The target is a PucR family transcriptional regulator from Thermomonosporaceae.

Target sequence: MQPELDQFLADRIDEITAEVTGEIAARVPVYAHLRATEILNVVRDALAVYAGACEASAVLPVFRALGAGEACAGQDVRHLESALRTGARVLVRRTASAAARLYPPTAEYITVMETAFIAEGELVGAAVDGHRRAMRPAVASRLSSLLSGN

Starting minibinder: SSSSSDRLVAFFFFSKLLIEYLIYLEILLSSGLSDEEKRFRAIEAAEQLIAIAEVMRLYFRRRGESEEDREMEEIAEKLIKIFKKLLEKLEKSS

Predicted structure:
């Protein structure tokens, strides 16, 4: 558990989210109009997992729902995956830089970075899986009803 | 010493991650996937290799205690350049 790392990242959440938003908009043109407010909570959840303050399993449903929502909006899964990995690279870099300021360069620092790289794969995978499941005809119909407030 | 042990743990960690993605690229190139899918996945792997090498550079720069640490930092810098060139080639092919 890395309480100092979690707090350090949380204190900078607006700045980090703006950087993620900017990088996604620059690299993935279909997301050029993405707003930081739309992804703030997702970024916060991801950083909490990277810092070890939250288990990845606790936020997988959030990422699955993100993916399902993008599928229902008609977004190509490859554009979604590219956006998620672009954002994740920013978050891993921010986590590595924060950890380098807070901790000596020991095996414990490597454990922090191992957690972040594993979490990246799990969270992106959950979103892609949520997208895939929502593209199945029966599931897409049920999700459309739920998302429209029925 | 514990400092030497930490360097070894870090070396194996970064080496393992880099090798796994390089093996993934080899498997991808010999797969039956379409050229478009291969390109998409190769670009993502190149981006990941760059990210790993950048964290490696940061770690060994932060250590900065010995010639071995500086040598590892320099290796990471070379890897970053190599992987960025790979990424540029992949992004130019359409």

Every structure and outcome here is a computed prediction, not a laboratory measurement.

The Y59R variant is predicted to leave this binder far less able to bind the target. The binder's Y59, on helix 2, rests against target P105, Y109 and I110 and hydrogen-bonds to the backbone of P105. With arginine, no reliable complex emerges, probably because a flexible, charged chain is a poor substitute for a ring on this largely nonpolar patch.

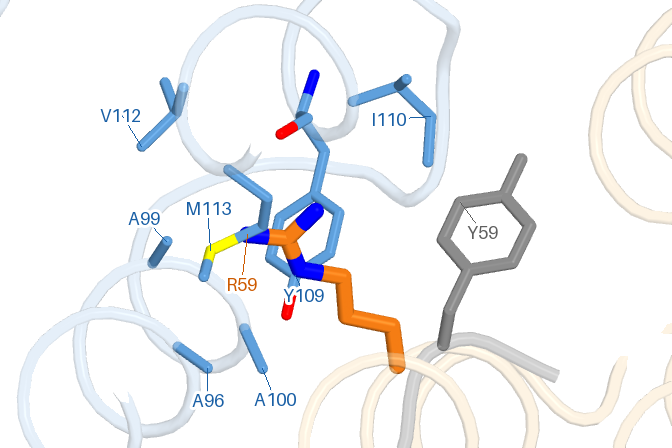
Y59R laid onto the earlier design's pose, with the old side chain gray, the new one orange and target residues, including Y109, I110 and M113, blue. Throughout, dashed lines are the polar contacts of just the one model drawn; only those that persist from model to model count as bonds in the text.

Where E44P is made in the starting design, predicted affinity falls steeply. The binder's E44 lies against target R85, whereas the proline variant cannot be placed on the target with confidence. Proline lacks the amide hydrogen that a helix needs, so it may distort helix 2 as well as remove an acid from beside an arginine.

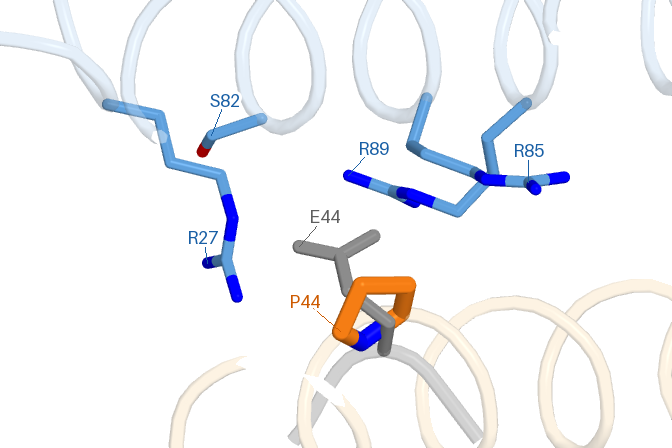
E44P beside target R27, S82, R85 and R89.

The computed effect of E36K/L58F on binding is strongly detrimental. On binder helix 2, E36 forms a salt bridge with target R78 and L58 fits against target A96 and A100; the variant has no settled binding position. Lysine could repel the arginine and phenylalanine could crowd the alanines, but their shares of the loss cannot be separated.

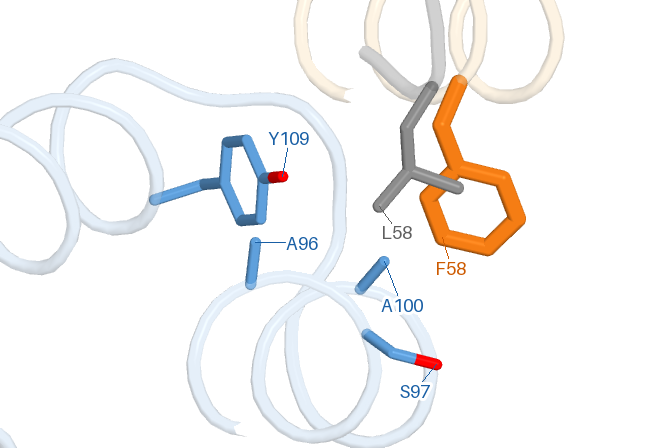
L58F with target A96, S97, A100 and Y109.

Relative to the best design so far, still the starting one, F40V is predicted to strongly disfavor complex formation. The binder's F40, on helix 2, lies against target R78 and E81, and with valine the docking becomes uncertain. Even charged side chains have hydrocarbon stems on which a ring can rest, and valine is probably too short to reach them.

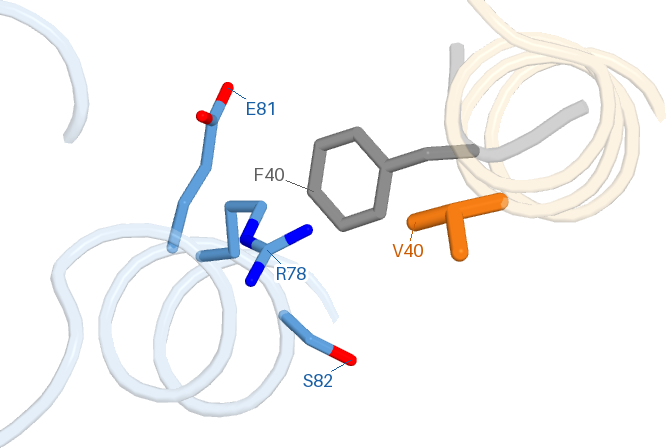
F40V near target R78, E81 and S82.

One would expect the R63W variant to bind about as tightly as the best design so far. The binder's R63, on helix 2, touches target P105 and hydrogen-bonds to its backbone. Tryptophan gives up that bond but spreads over target A100, P104, P105 and Y109, while binder L58 loses touch with A100. The gains and losses appear to cancel, and the swap is not kept.

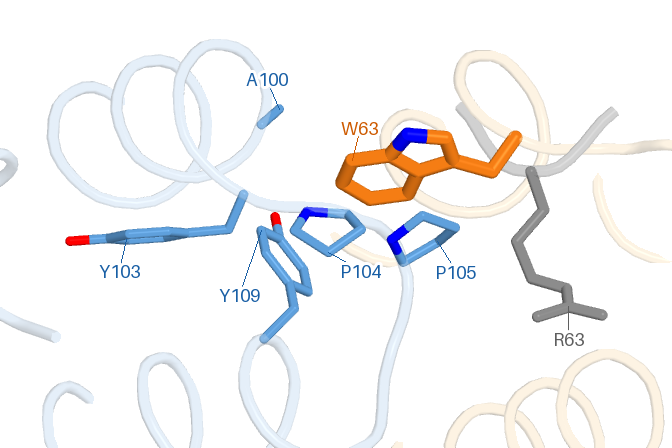
R63W with target A100, Y103, P104, P105 and Y109.

The Y59S variant is expected to leave the binder much less able to bind. Serine removes the ring that covers target P105, Y109 and I110, and no dependable arrangement of the two proteins remains. Since a small polar residue fares poorly here, as a long charged one does, the patch seems to need nonpolar bulk.

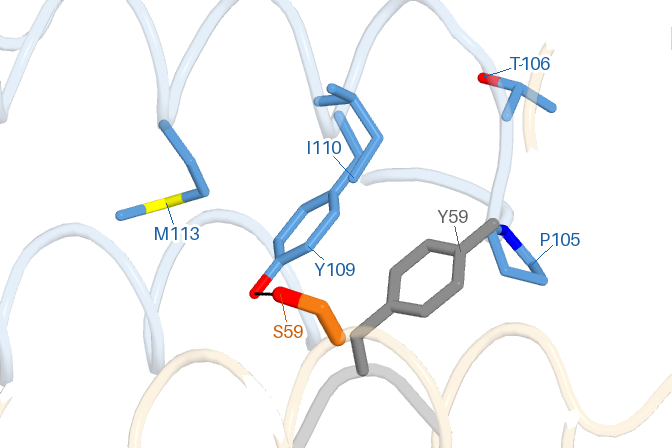
Y59S with target P105, T106, Y109, I110 and M113.

Where Q48M is made, modelled affinity drops. The binder's Q48, on helix 2, hydrogen-bonds to target E120, whereas methionine simply leans on target F117 and E120. New salt bridges from binder E44 to target R85 and from binder E54 to target R93 do not make up the difference, which suggests that a polar interaction at position 48 is worth more than added packing.

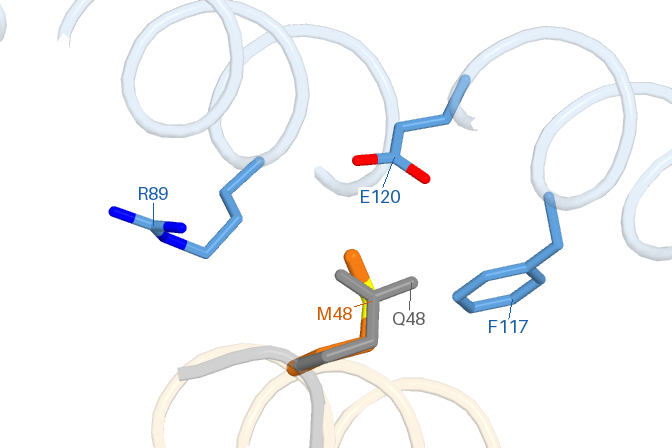
Q48M among target R89, F117 and E120.

The predicted effect of R63H on binding is detrimental. Histidine touches target P104 and P105 but loses arginine's hydrogen bond to the P105 backbone. Elsewhere, binder L58 gains contact with target S97, while binder F14 and Y59 both part from target I110. The smaller ring may offer less compensation than tryptophan does, and the looser packing around I110 may add to the cost.

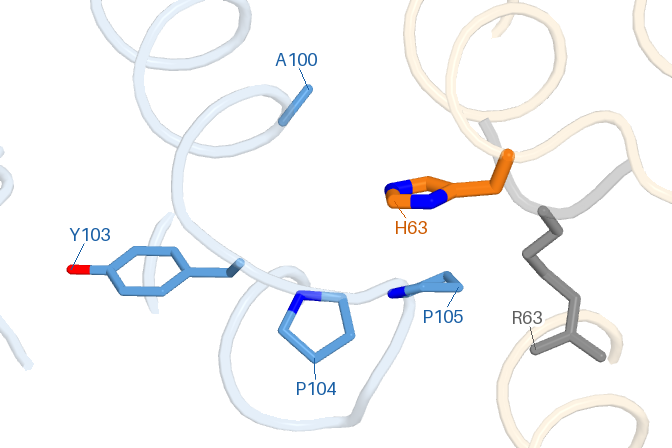
R63H beside target A100, Y103, P104 and P105.

Relative to the best design so far, A10Y/F13W is computed to strongly disfavor complex formation. Both positions lie on binder helix 1, where A10 meets target I110 and F13 nestles among target I110, M113, E114 and F117. The variant finds no convincing fit. Enlarging two residues a helical turn apart plausibly overfills this region, although either swap alone could be responsible.

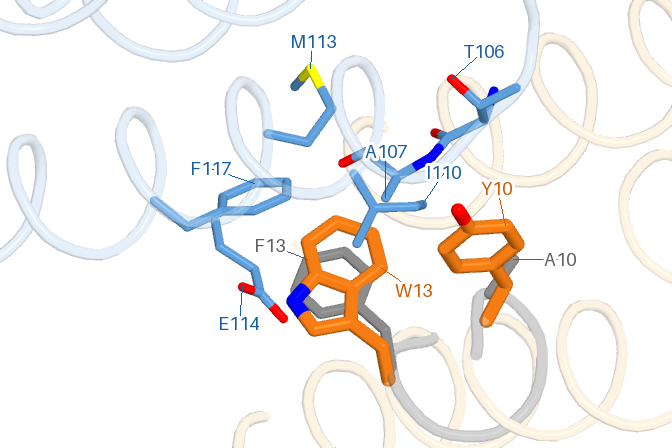
A10Y/F13W with target T106, A107, I110, M113, E114 and F117.

One would expect the Q48N variant to bind far more weakly than the best design so far. Asparagine keeps the amide but is one methylene shorter, and the hydrogen bond to target E120 disappears with no lasting contact in its place. Insufficient reach is a likely cause, though one lost bond hardly explains so large a fall.

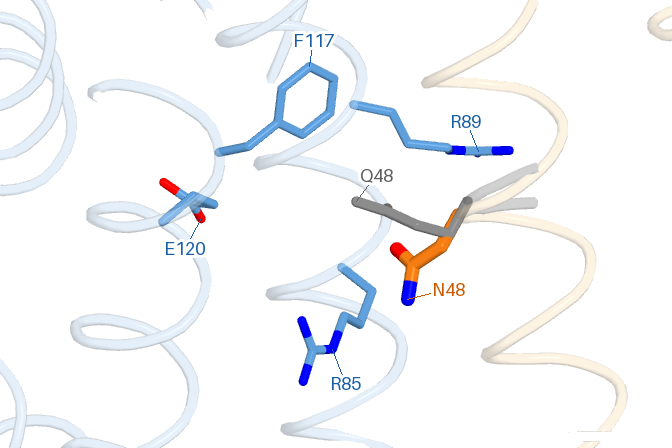
Q48N with target R85, R89, F117 and E120.

The F13Q/Q48G variant is predicted to leave the binder far less able to bind. The swaps remove both the ring that sits against target I110, M113, E114 and F117 and the amide that bonds to target E120, and the complex is no longer well defined. Lost hydrophobic packing, the lost bond and glycine's tendency to loosen a helix could each contribute.

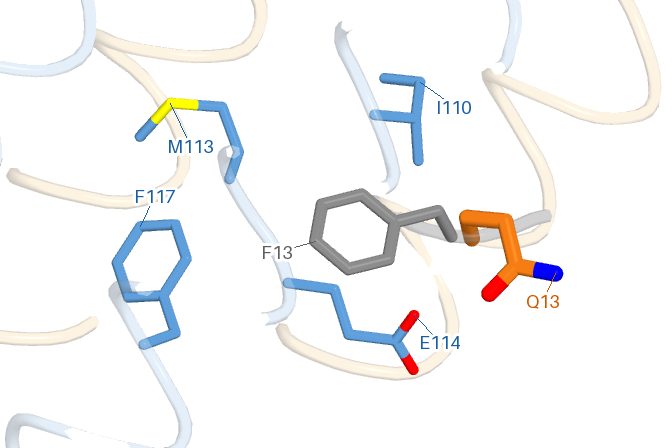
F13Q laid onto the earlier design's pose, with target I110, M113, E114 and F117.

Where Q48D/Y59F is made, predicted affinity climbs, and this becomes the best design so far. The binder's D48 trades the hydrogen bond to target E120 for salt bridges with target R85 and R89. These apparently outweigh the like charge of nearby E120, and are unavailable to the similarly sized but neutral asparagine. The binder's F59 loses the backbone hydrogen bond but stays against target P105, Y109 and I110 and adds T106, suggesting that the ring matters more than the hydroxyl.

Elsewhere, binder V9 now meets target A107 and I110, binder E44 forms a salt bridge with target R85, and binder E47 loses its bridge to target R89. Both swaps are carried forward, and neither can be credited alone.

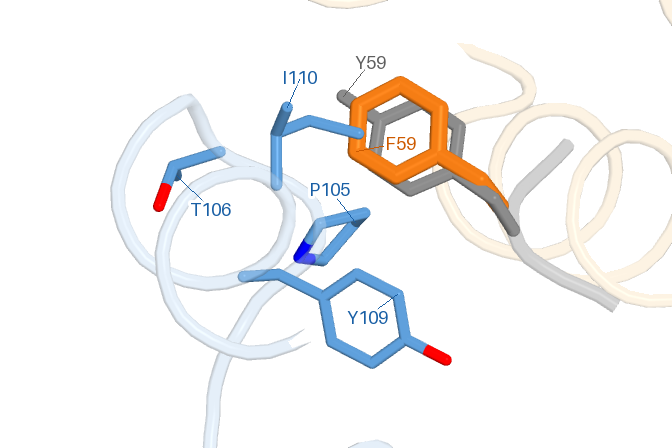
Y59F with target P105, T106, Y109 and I110.

The modelled effect of adding R62Q is detrimental to binding. The binder's R62, on helix 2, hydrogen-bonds to the backbone of target A100 and Y103 and lies against A100 and P105. Glutamine keeps all of this except the bond to Y103, so arginine's length and multiple donors seem useful for spanning the two sites. Farther away, binder F40 gains contact with target E81 and binder E44 gains a backbone hydrogen bond with target R89, while binder E47 loses its packing against target R27.

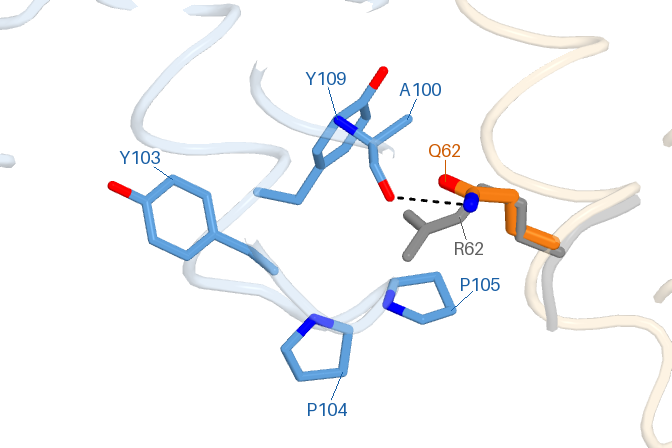
R62Q near target A100, Y103, P104, P105 and Y109.

Relative to the best design so far, D6S/F13I is predicted to strongly disfavor complex formation. On binder helix 1, D6 touches target T106 and A107 and hydrogen-bonds to the A107 backbone, while F13 covers the patch around target M113 and F117. The variant cannot be docked reliably. Serine may fall short of the backbone, and branched isoleucine may not reproduce a flat ring's fit, but neither is tested alone.

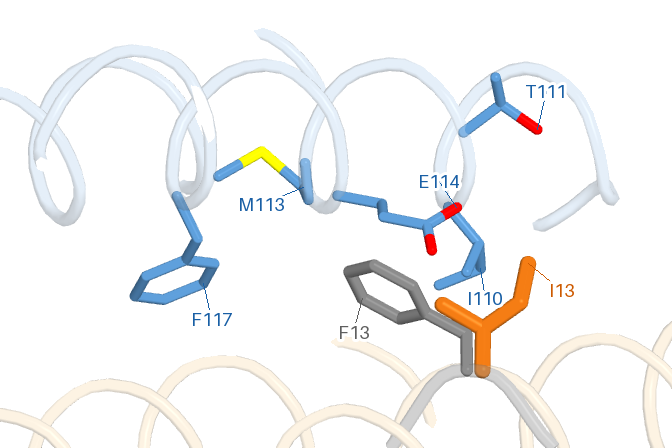
F13I with target I110, T111, M113, E114 and F117.

One would expect the A51V variant to bind far more tightly than the best design so far. In the Q48D/Y59F design, A51 on binder helix 2 makes no persistent contact with the target. Valine reaches target R89, V92 and R93, and its extra methyl groups probably fill a gap lined by V92 and the arginine stems. Binder E54 also gains a salt bridge with target R93, and binder E44 a backbone hydrogen bond with target R89. The swap is carried forward.

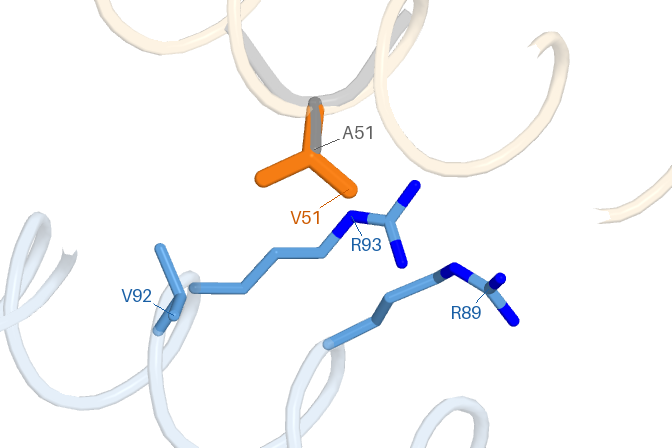
A51V with target R89, V92 and R93.

The E47L/R63A variant is predicted to leave the binder about as able to bind as before. On binder helix 2, L47 still lies against target R27 and R89 but loses the salt bridge to R27, and A63 still touches target P105 but loses the backbone hydrogen bond. Binder V51 gains contact with target F117, and binder L58 with target A100. Either the lost polar links contribute little or the new packing offsets them. The pair is not kept.

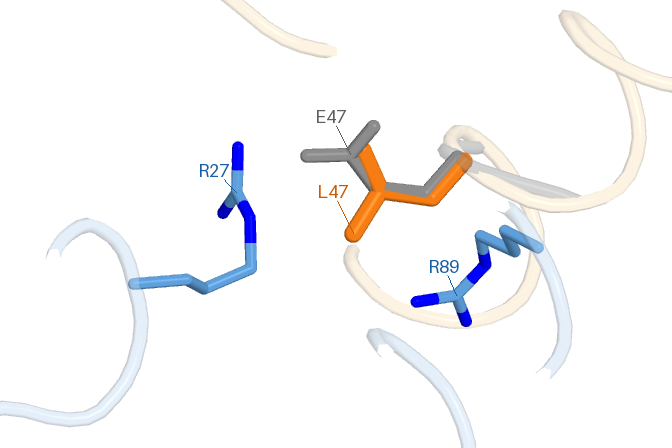
E47L beside target R27 and R89.

The best design overall is Q48D/A51V/Y59F, which has a confidently modelled interface and is predicted to bind far better than the starting design.

Final sequence: SSSSSDRLVAFFFFSKLLIEYLIYLEILLSSGLSDEEKRFRAIEAAEDLIVIAEVMRLFFRRRGESEEDREMEEIAEKLIKIFKKLLEKLEKSS

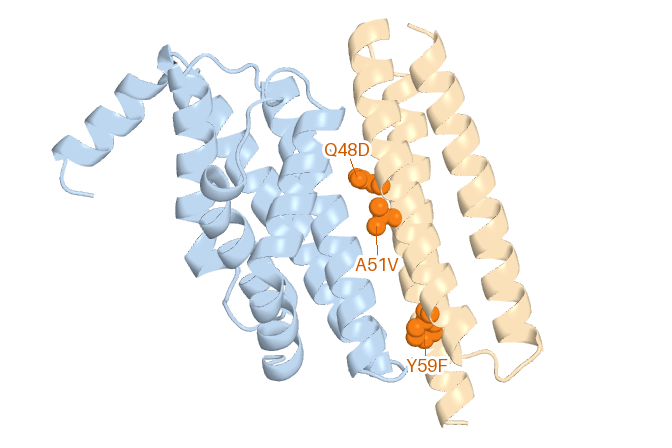
The whole final complex, with the target pale blue, the binder pale orange and the side chains of Q48D/A51V/Y59F as orange spheres.

Against this target, the predictions favor a binder that covers a nonpolar patch closely and meets the neighboring arginines with acids. The patch around target Y109, I110, M113 and F117 takes aromatic rings from binder positions 59 and 13, although the evidence for F13 comes only from paired swaps. Among the arginines, the favored arrangement has valine at binder position 51 against target R89, V92 and R93, phenylalanine at binder position 40 against target R78, and the binder's acids E44, D48 and E54 bridging to target R85, R89 and R93. At the target's loop, the predictions prefer a long hydrogen-bond donor, arginine, at binder position 62. Binder positions 47 and 63 allow some latitude, though histidine at 63 is disfavored.

The predictions argue against proline at binder position 44, arginine or serine at 59, valine at 40, and methionine or asparagine at 48. They also disfavor enlarging positions 10 and 13 together, or pairing a charge reversal at 36 with a ring at 58. The largest predicted gain comes from a modest increase in nonpolar bulk where the binder's side chain does not yet reach the target.